The target was an HPr domain-containing protein from Fictibacillus.

Target sequence, possibly a single domain: MKTYFLLPGKMESRRIQNMVYKANEFEQCQIFIEYNDIRLNAKSFLSMSLLTGAEGLCCLHANGKDSREAIEKMRAVCTTAM

Starting nanobody, numbered sequentially along the chain: QVQLQESGGGLVEAGGSLRLSCLGSGLLGLGYELGWFRQAPGKEREFVASIIPRSGRTNYADSVKGRFTISRDNAKNTVYLQMSSLKPEDTAVYYCAGVDSAFYIVWGQGTQVTVSS

In silico complex, binder last:
Amino acid sequence: MKTYFLLPGKMESRRIQNMVYKANEFEQCQIFIEYNDIRLNAKSFLSMSLLTGAEGLCCLHANGKDSREAIEKMRAVCTTAM
Amino acid sequence: QVQLQESGGGLVEAGGSLRLSCLGSGLLGLGYELGWFRQAPGKEREFVASIIPRSGRTNYADSVKGRFTISRDNAKNTVYLQMSSLKPEDTAVYYCAGVDSAFYIVWGQGTQVTVSS
């Protein structure tokens, strides 16, 4: 399952932290962020740190148990004003 | 304070193997994520692999899956990257990285890996 979303501004460290925390709530689901053809494990802060300063279109992937809920909850974190 | 020092880089022929080591000083056992990045000349730094120390869970970039293995020796405070089936496109400076308790990333100095064809 996948969805596209627009970042509300430049990606910052606090949003990355929140995304990683939220992704880790879904233990039986693989969650990835795709940006500029690079696929990053959303449960890894080191991997996701490459998104610092990113802007524009991203793709969110979720595969596994509760993937629809994972997509919905992750998208909210990715797009909510902080 | 966590400090990281890489070793094991060098020149190797395509198809060959190399093991990188990253010695950490400080508290590496507190659930901090540890891993490796690399940067080739003229390219942005890219994620290679990481390990979550408490669970032992590993994560790999798609470009290295099946060829590289990350592991950790908690008694020696050392993280290893075993690289196999090396390709010229693996040529880069490899950096060890870790996440401290404040979510700052600590970087090593880097070690050069050169894969000749």

All structures and outcomes came from prediction and interface scoring, not from measurement.

## Mutant 1

E33D greatly underperformed the starting design in silico. The binder's E33, in CDR1, had lain against target S44 and L46, hydrogen bonding to S44 and the backbone of F45 and L46. With aspartate, no reliable complex was predicted. Aspartate keeps the charge but is one methylene shorter, so reach probably mattered.

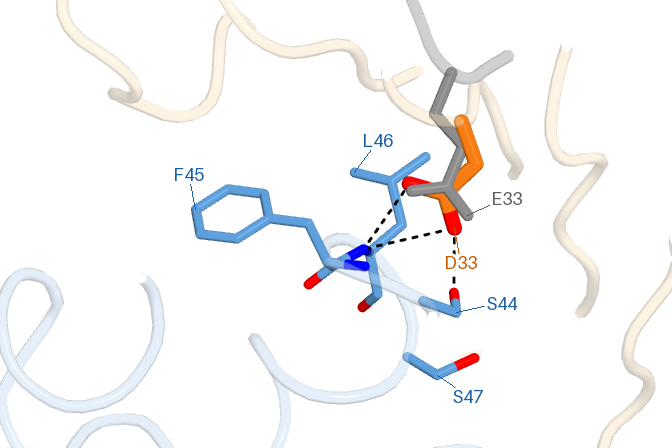
E33D near target S44, F45, L46 and S47, with the old side chain gray, the new one orange and target residues blue. Each close-up shows one of several predicted models, with close polar atoms joined by dashes; the description keeps to bonds found in a majority of the models.

## Mutant 2

With G31L, S101Y and F103G, the modelled interface deteriorated sharply, and the binder's placement became uncertain. Its G31 and S101 had made no consistent contact, whereas F103, in CDR3, had rested on target Q17, Y21 and F45. Losing that ring was a plausible cause, though not an isolated one.

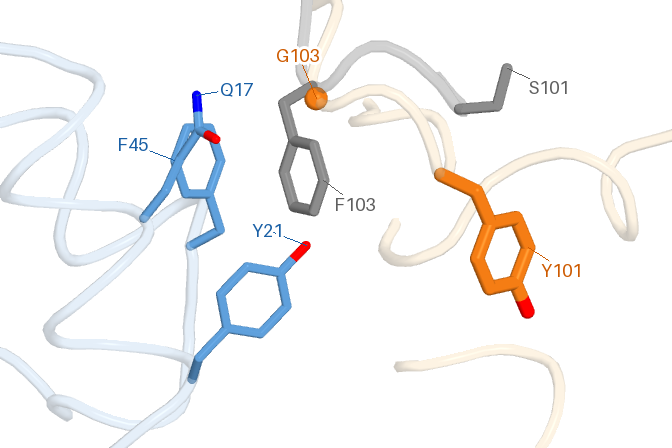
F103G and S101Y, overlaid on the parent's pose, with target Q17, Y21 and F45.

## Mutant 3

The mutant carrying L34T, I52F and Y104N was superior by the score and became the parent. In CDR2, F52 met target S44, which isoleucine had not steadily reached. Binder position 34 still grazed target L46, and 104 remained out of contact. The new ring may have covered more surface, but the changes shared the credit.

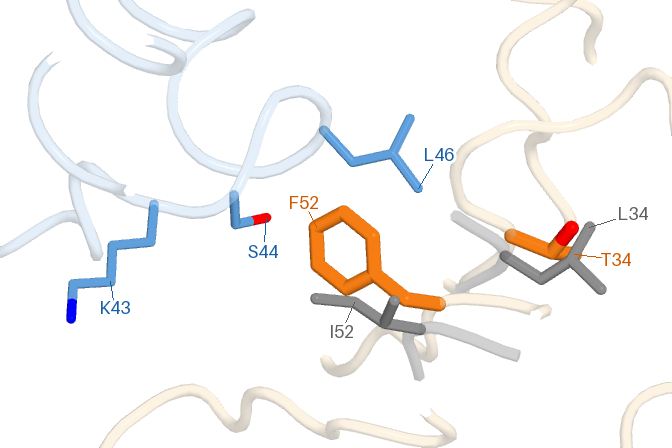
I52F and L34T with target K43, S44 and L46.

## Mutant 4

R57H, F103M and I105A together were far inferior by the score, yielding no dependable pose. The binder's R57 had hydrogen bonded to target N24, despite the like charge of nearby K43. Its F103 had contacted target Q17 and Y21, and its I105 target F45 and L46. Shortening the donor and trimming the hydrophobic side chains could each have contributed.

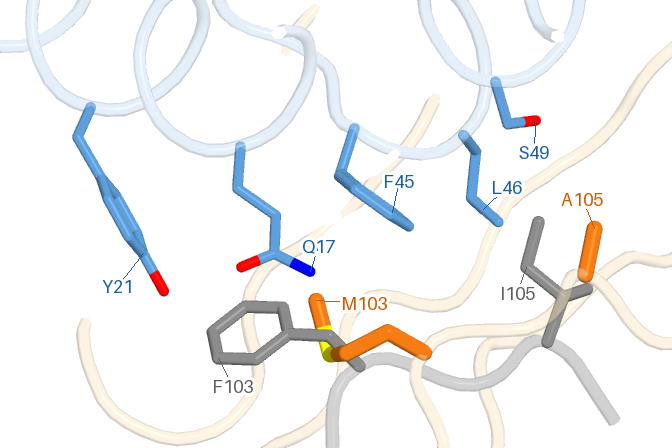
F103M and I105A with target Q17, Y21, F45, L46 and S49.

## Mutant 5

Combining R57K, N59A and F103Q made the modelled interface deteriorate severely, and no convincing complex emerged. Alanine could not reproduce the hydrogen bond from binder N59 to target N41. Lysine kept arginine's charge without its hydrogen-bonding geometry, and glutamine replaced the ring beside target Y21 with a flexible amide.

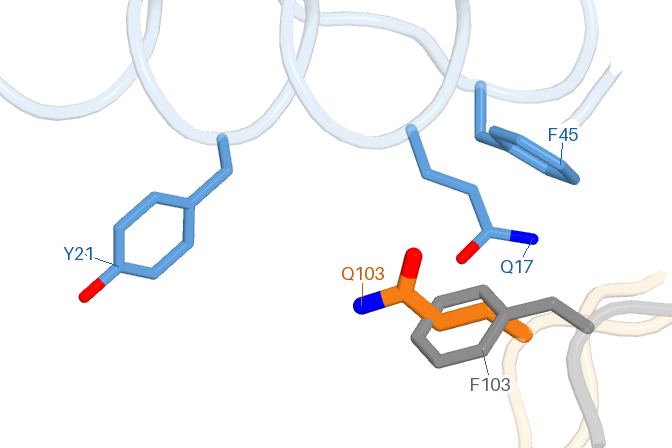
F103Q with target Q17, Y21 and F45.

## Mutant 6

S50E, A97S and I105R underperformed heavily in silico, leaving the pose unresolved. The binder's S50 and A97 had skirted target L46, while its I105 had leaned on F45 and L46. Surrounding this hydrophobic patch with charged and polar groups probably carried a desolvation cost.

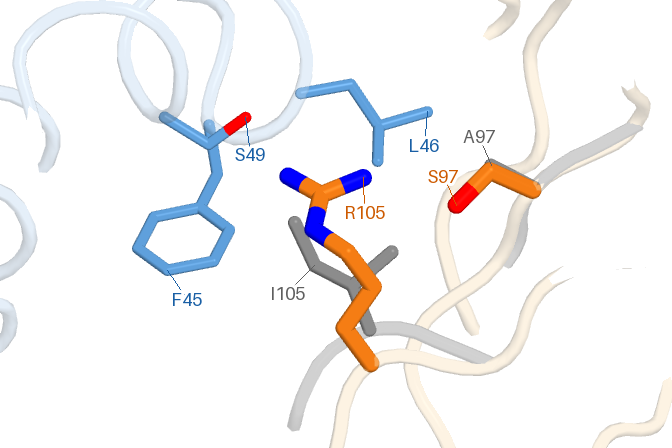
I105R and A97S, overlaid on the parent's pose, with target F45, L46 and S49.

## Mutant 7

By the score, R57Y with N59H and F103T was much inferior, and the binder found no settled position. Rigid rings replaced its hydrogen-bonding partners for target N24 and N41, and threonine offered Q17 and Y21 less surface than phenylalanine had. The individual effects could not be separated.

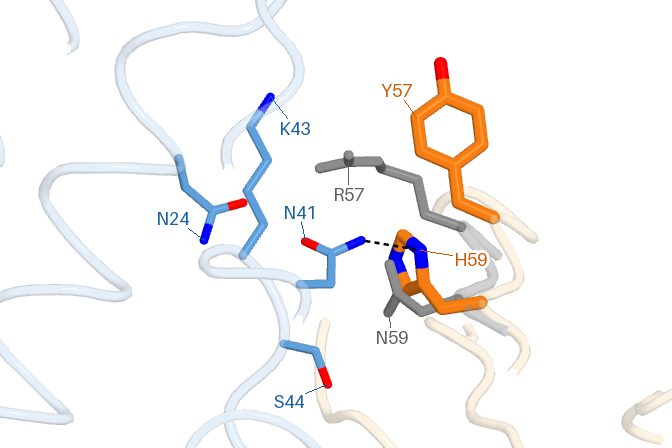
N59H and R57Y with target N24, N41, K43 and S44.

## Mutant 8

The modelled interface deteriorated drastically under E33I, V99Y and I105Y, with no trustworthy pose. Isoleucine could not make the hydrogen bonds of binder E33. The two tyrosines may also have crowded target F45 and L46, where the smaller V99 and I105 had fitted.

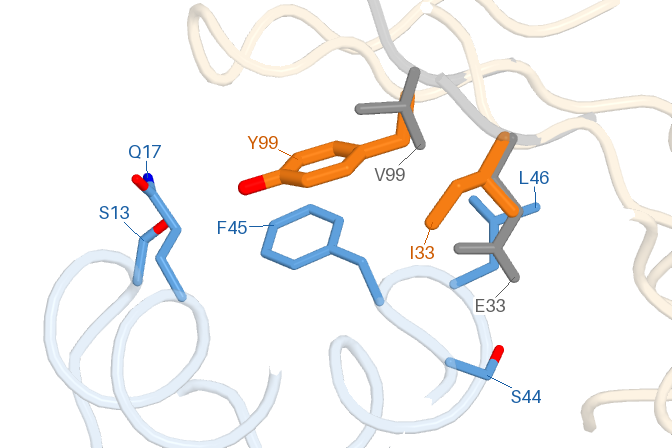
V99Y and E33I, overlaid on the parent's pose, with target S13, Q17, S44, F45 and L46.

## Mutant 9

E33I, F103W and I105E underperformed the parent in silico. The binder adopted a different pose: I33 lay on target L50, W103 moved to target F32, R39 and L40, and E105 hydrogen bonded to target S44 and S47. A glutamate thus still engaged S44, but the new arrangement apparently did not compensate for the contacts lost.

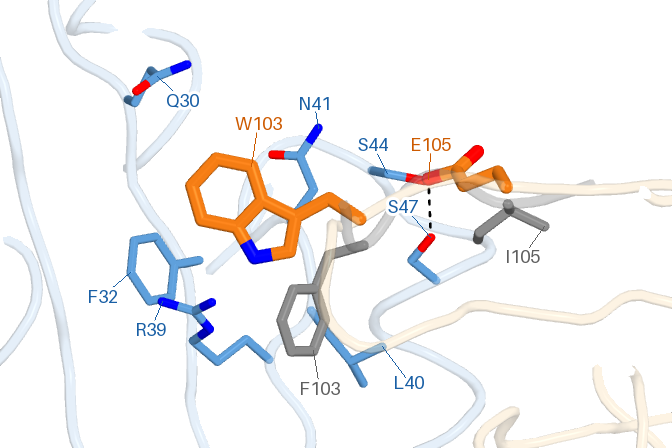
F103W and I105E, with the parent overlaid on the new pose, near target Q30, F32, R39, L40, N41, S44 and S47.

## Mutant 10

A mutant with E33Q, T34S and S50K was greatly inferior by the score and could not be placed reliably. Glutamine kept the length of binder E33 but lacked its charge, which suits backbone NH groups such as those of target F45 and L46. Binder T34 and S50 had only brushed L46, although a long lysine there could also have interfered.

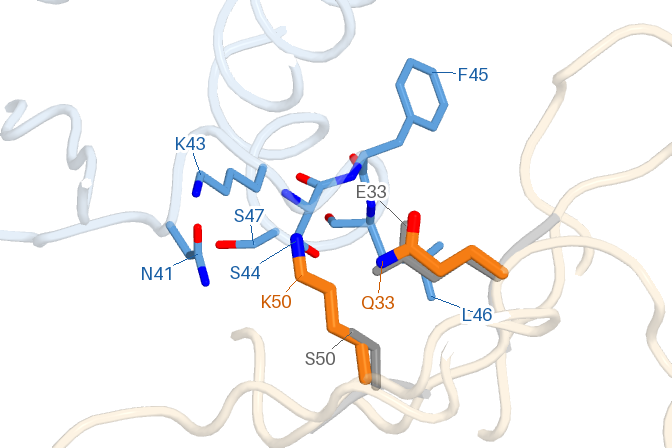
E33Q and S50K, overlaid on the parent's pose, with target N41, K43, S44, F45, L46 and S47.

## Mutant 11

G35A alone underperformed by a wide margin in silico. The binder's glycine had made marginal contact with target L46, yet adding a methyl group left no credible pose. The leucine may have needed the space that glycine left open.

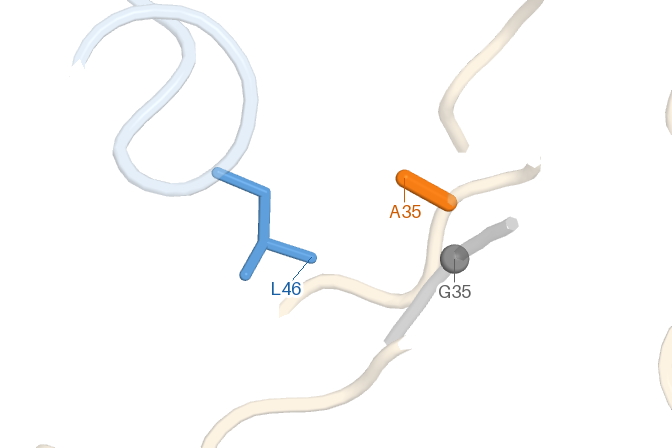
G35A with target L46.

## Mutant 12

After E33H, F103Y and I105L, the modelled interface deteriorated steeply, and the docking became uncertain. The binder stayed aromatic at 103 and aliphatic at 105. Histidine was the least conservative change, and probably could not mimic the glutamate's bonds to target S44, F45 and L46.

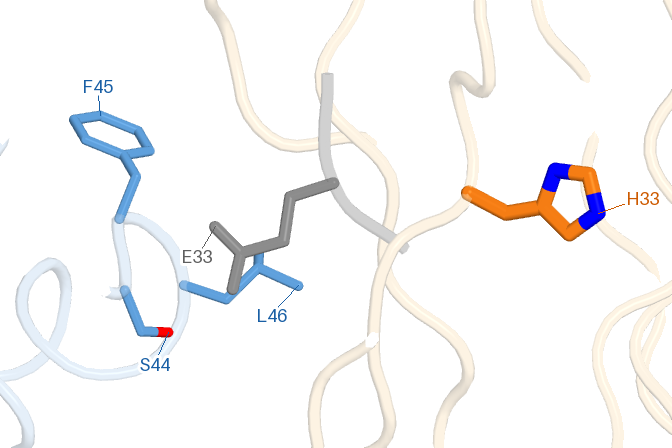
E33H, overlaid on the parent's pose, with target S44, F45 and L46.

## Mutant 13

L28I, V99G and S101Y together outperformed the parent in silico and were carried forward. Binder position 28 stayed out of contact, G99 gave up most of valine's packing against target F45 and L46, and Y101 just reached target Y21. These contacts did not explain the gain. Elsewhere, binder R57 no longer sat close to target K43, which may have eased repulsion.

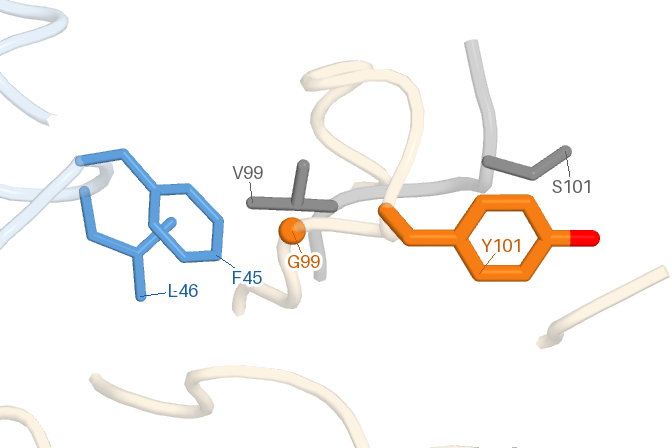
V99G and S101Y with target F45 and L46.

## Mutant 14

On its own, F103G was inferior by the score. In this parent, the binder's ring had nestled against target I16, Q17 and F45, whereas glycine only skimmed S13, Q17 and F45. A pose was still predicted, suggesting that the ring contributed useful packing without being indispensable here.

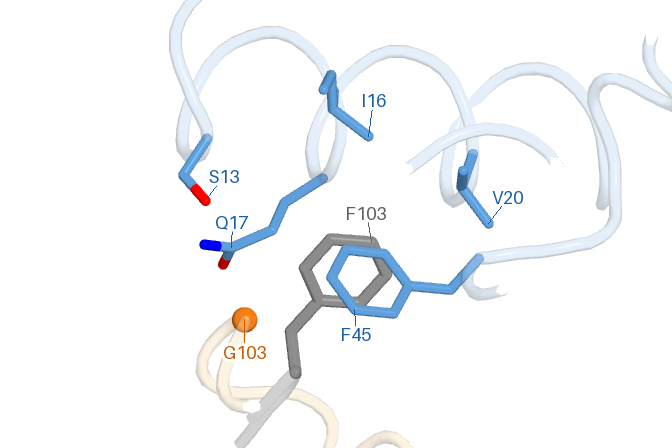
F103G with target S13, I16, Q17, V20 and F45.

## Mutant 15

With G98Y, the modelled interface improved greatly, and this mutant became the parent. Binder G98 had grazed target L46, and the tyrosine made no consistent target contact. Instead, binder Y32 gained packing against target V20 and hydrogen bonds to N24 and the K43 backbone. The effect appeared indirect, perhaps through CDR3 repositioning CDR1.

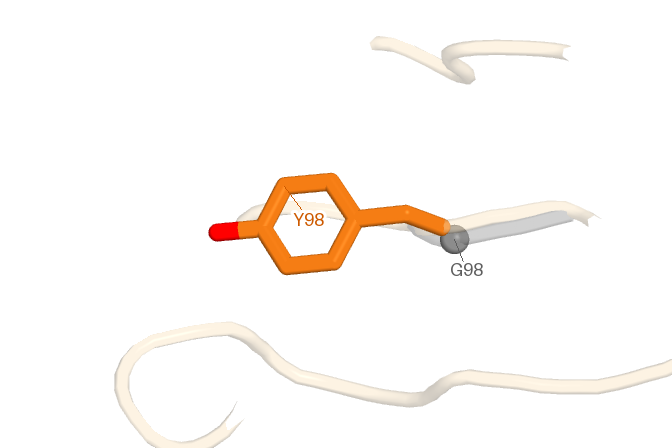
G98Y, with no target residue close enough to be drawn.

## Mutant 16

G35A, N59R and F103K underperformed severely in silico, giving no dependable complex. Binder N59 had contacted target N41 and hydrogen bonded to S44 and S47, a fit that arginine was probably too long to keep. Lysine displaced the ring from target Q17, V20, Y21 and F45. G35A had already been highly unfavorable alone, so it may have sufficed.

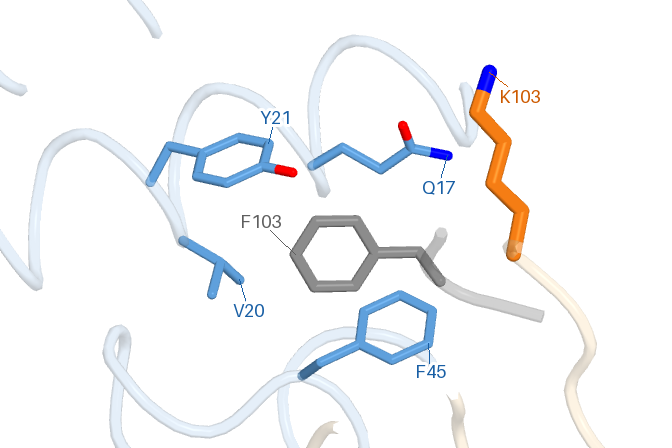
F103K, overlaid on the parent's pose, with target Q17, V20, Y21 and F45.

## The resulting design

Mutant 15 was the best overall, with a confidently modelled interface, and was far superior to the start by the score. It carried L28I, L34T, I52F, G98Y, V99G, S101Y and Y104N.

Final sequence: QVQLQESGGGLVEAGGSLRLSCLGSGLIGLGYETGWFRQAPGKEREFVASIFPRSGRTNYADSVKGRFTISRDNAKNTVYLQMSSLKPEDTAVYYCAYGDYAFNIVWGQGTQVTVSS

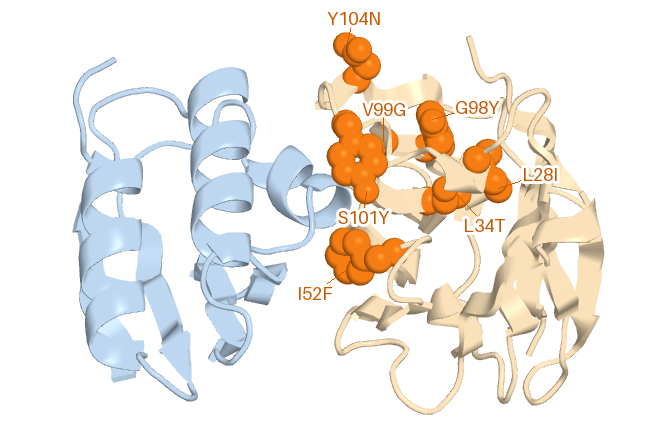
The final complex, with the target pale blue, the binder pale orange and side chains differing from the start as orange spheres.

## What the predictions favored

The predictions favored hydrophobic cover around target F45 and L46. Binder F37, F47, A97 and I105 surrounded L46, with glycine preferred to alanine at 35, while F103 spanned target Q17, V20, Y21 and F45.

They also favored precisely placed polar groups. Binder E33 engaged target S44 and the F45 and L46 backbone, and N59 bonded to target S44 and S47. Binder Y32, apparently helped by Y98, reached target N24 and the K43 backbone, and F52 covered K43 and S44. Binder D62 formed a salt bridge with target R39, although binder K65 remained a like charge nearby.

The clearest things to avoid were shortening E33, enlarging G35 and removing the F103 ring. Other replacements at 33, and changes at 57, 59 or 105, also fared poorly in the predictions, but were tested only in combination.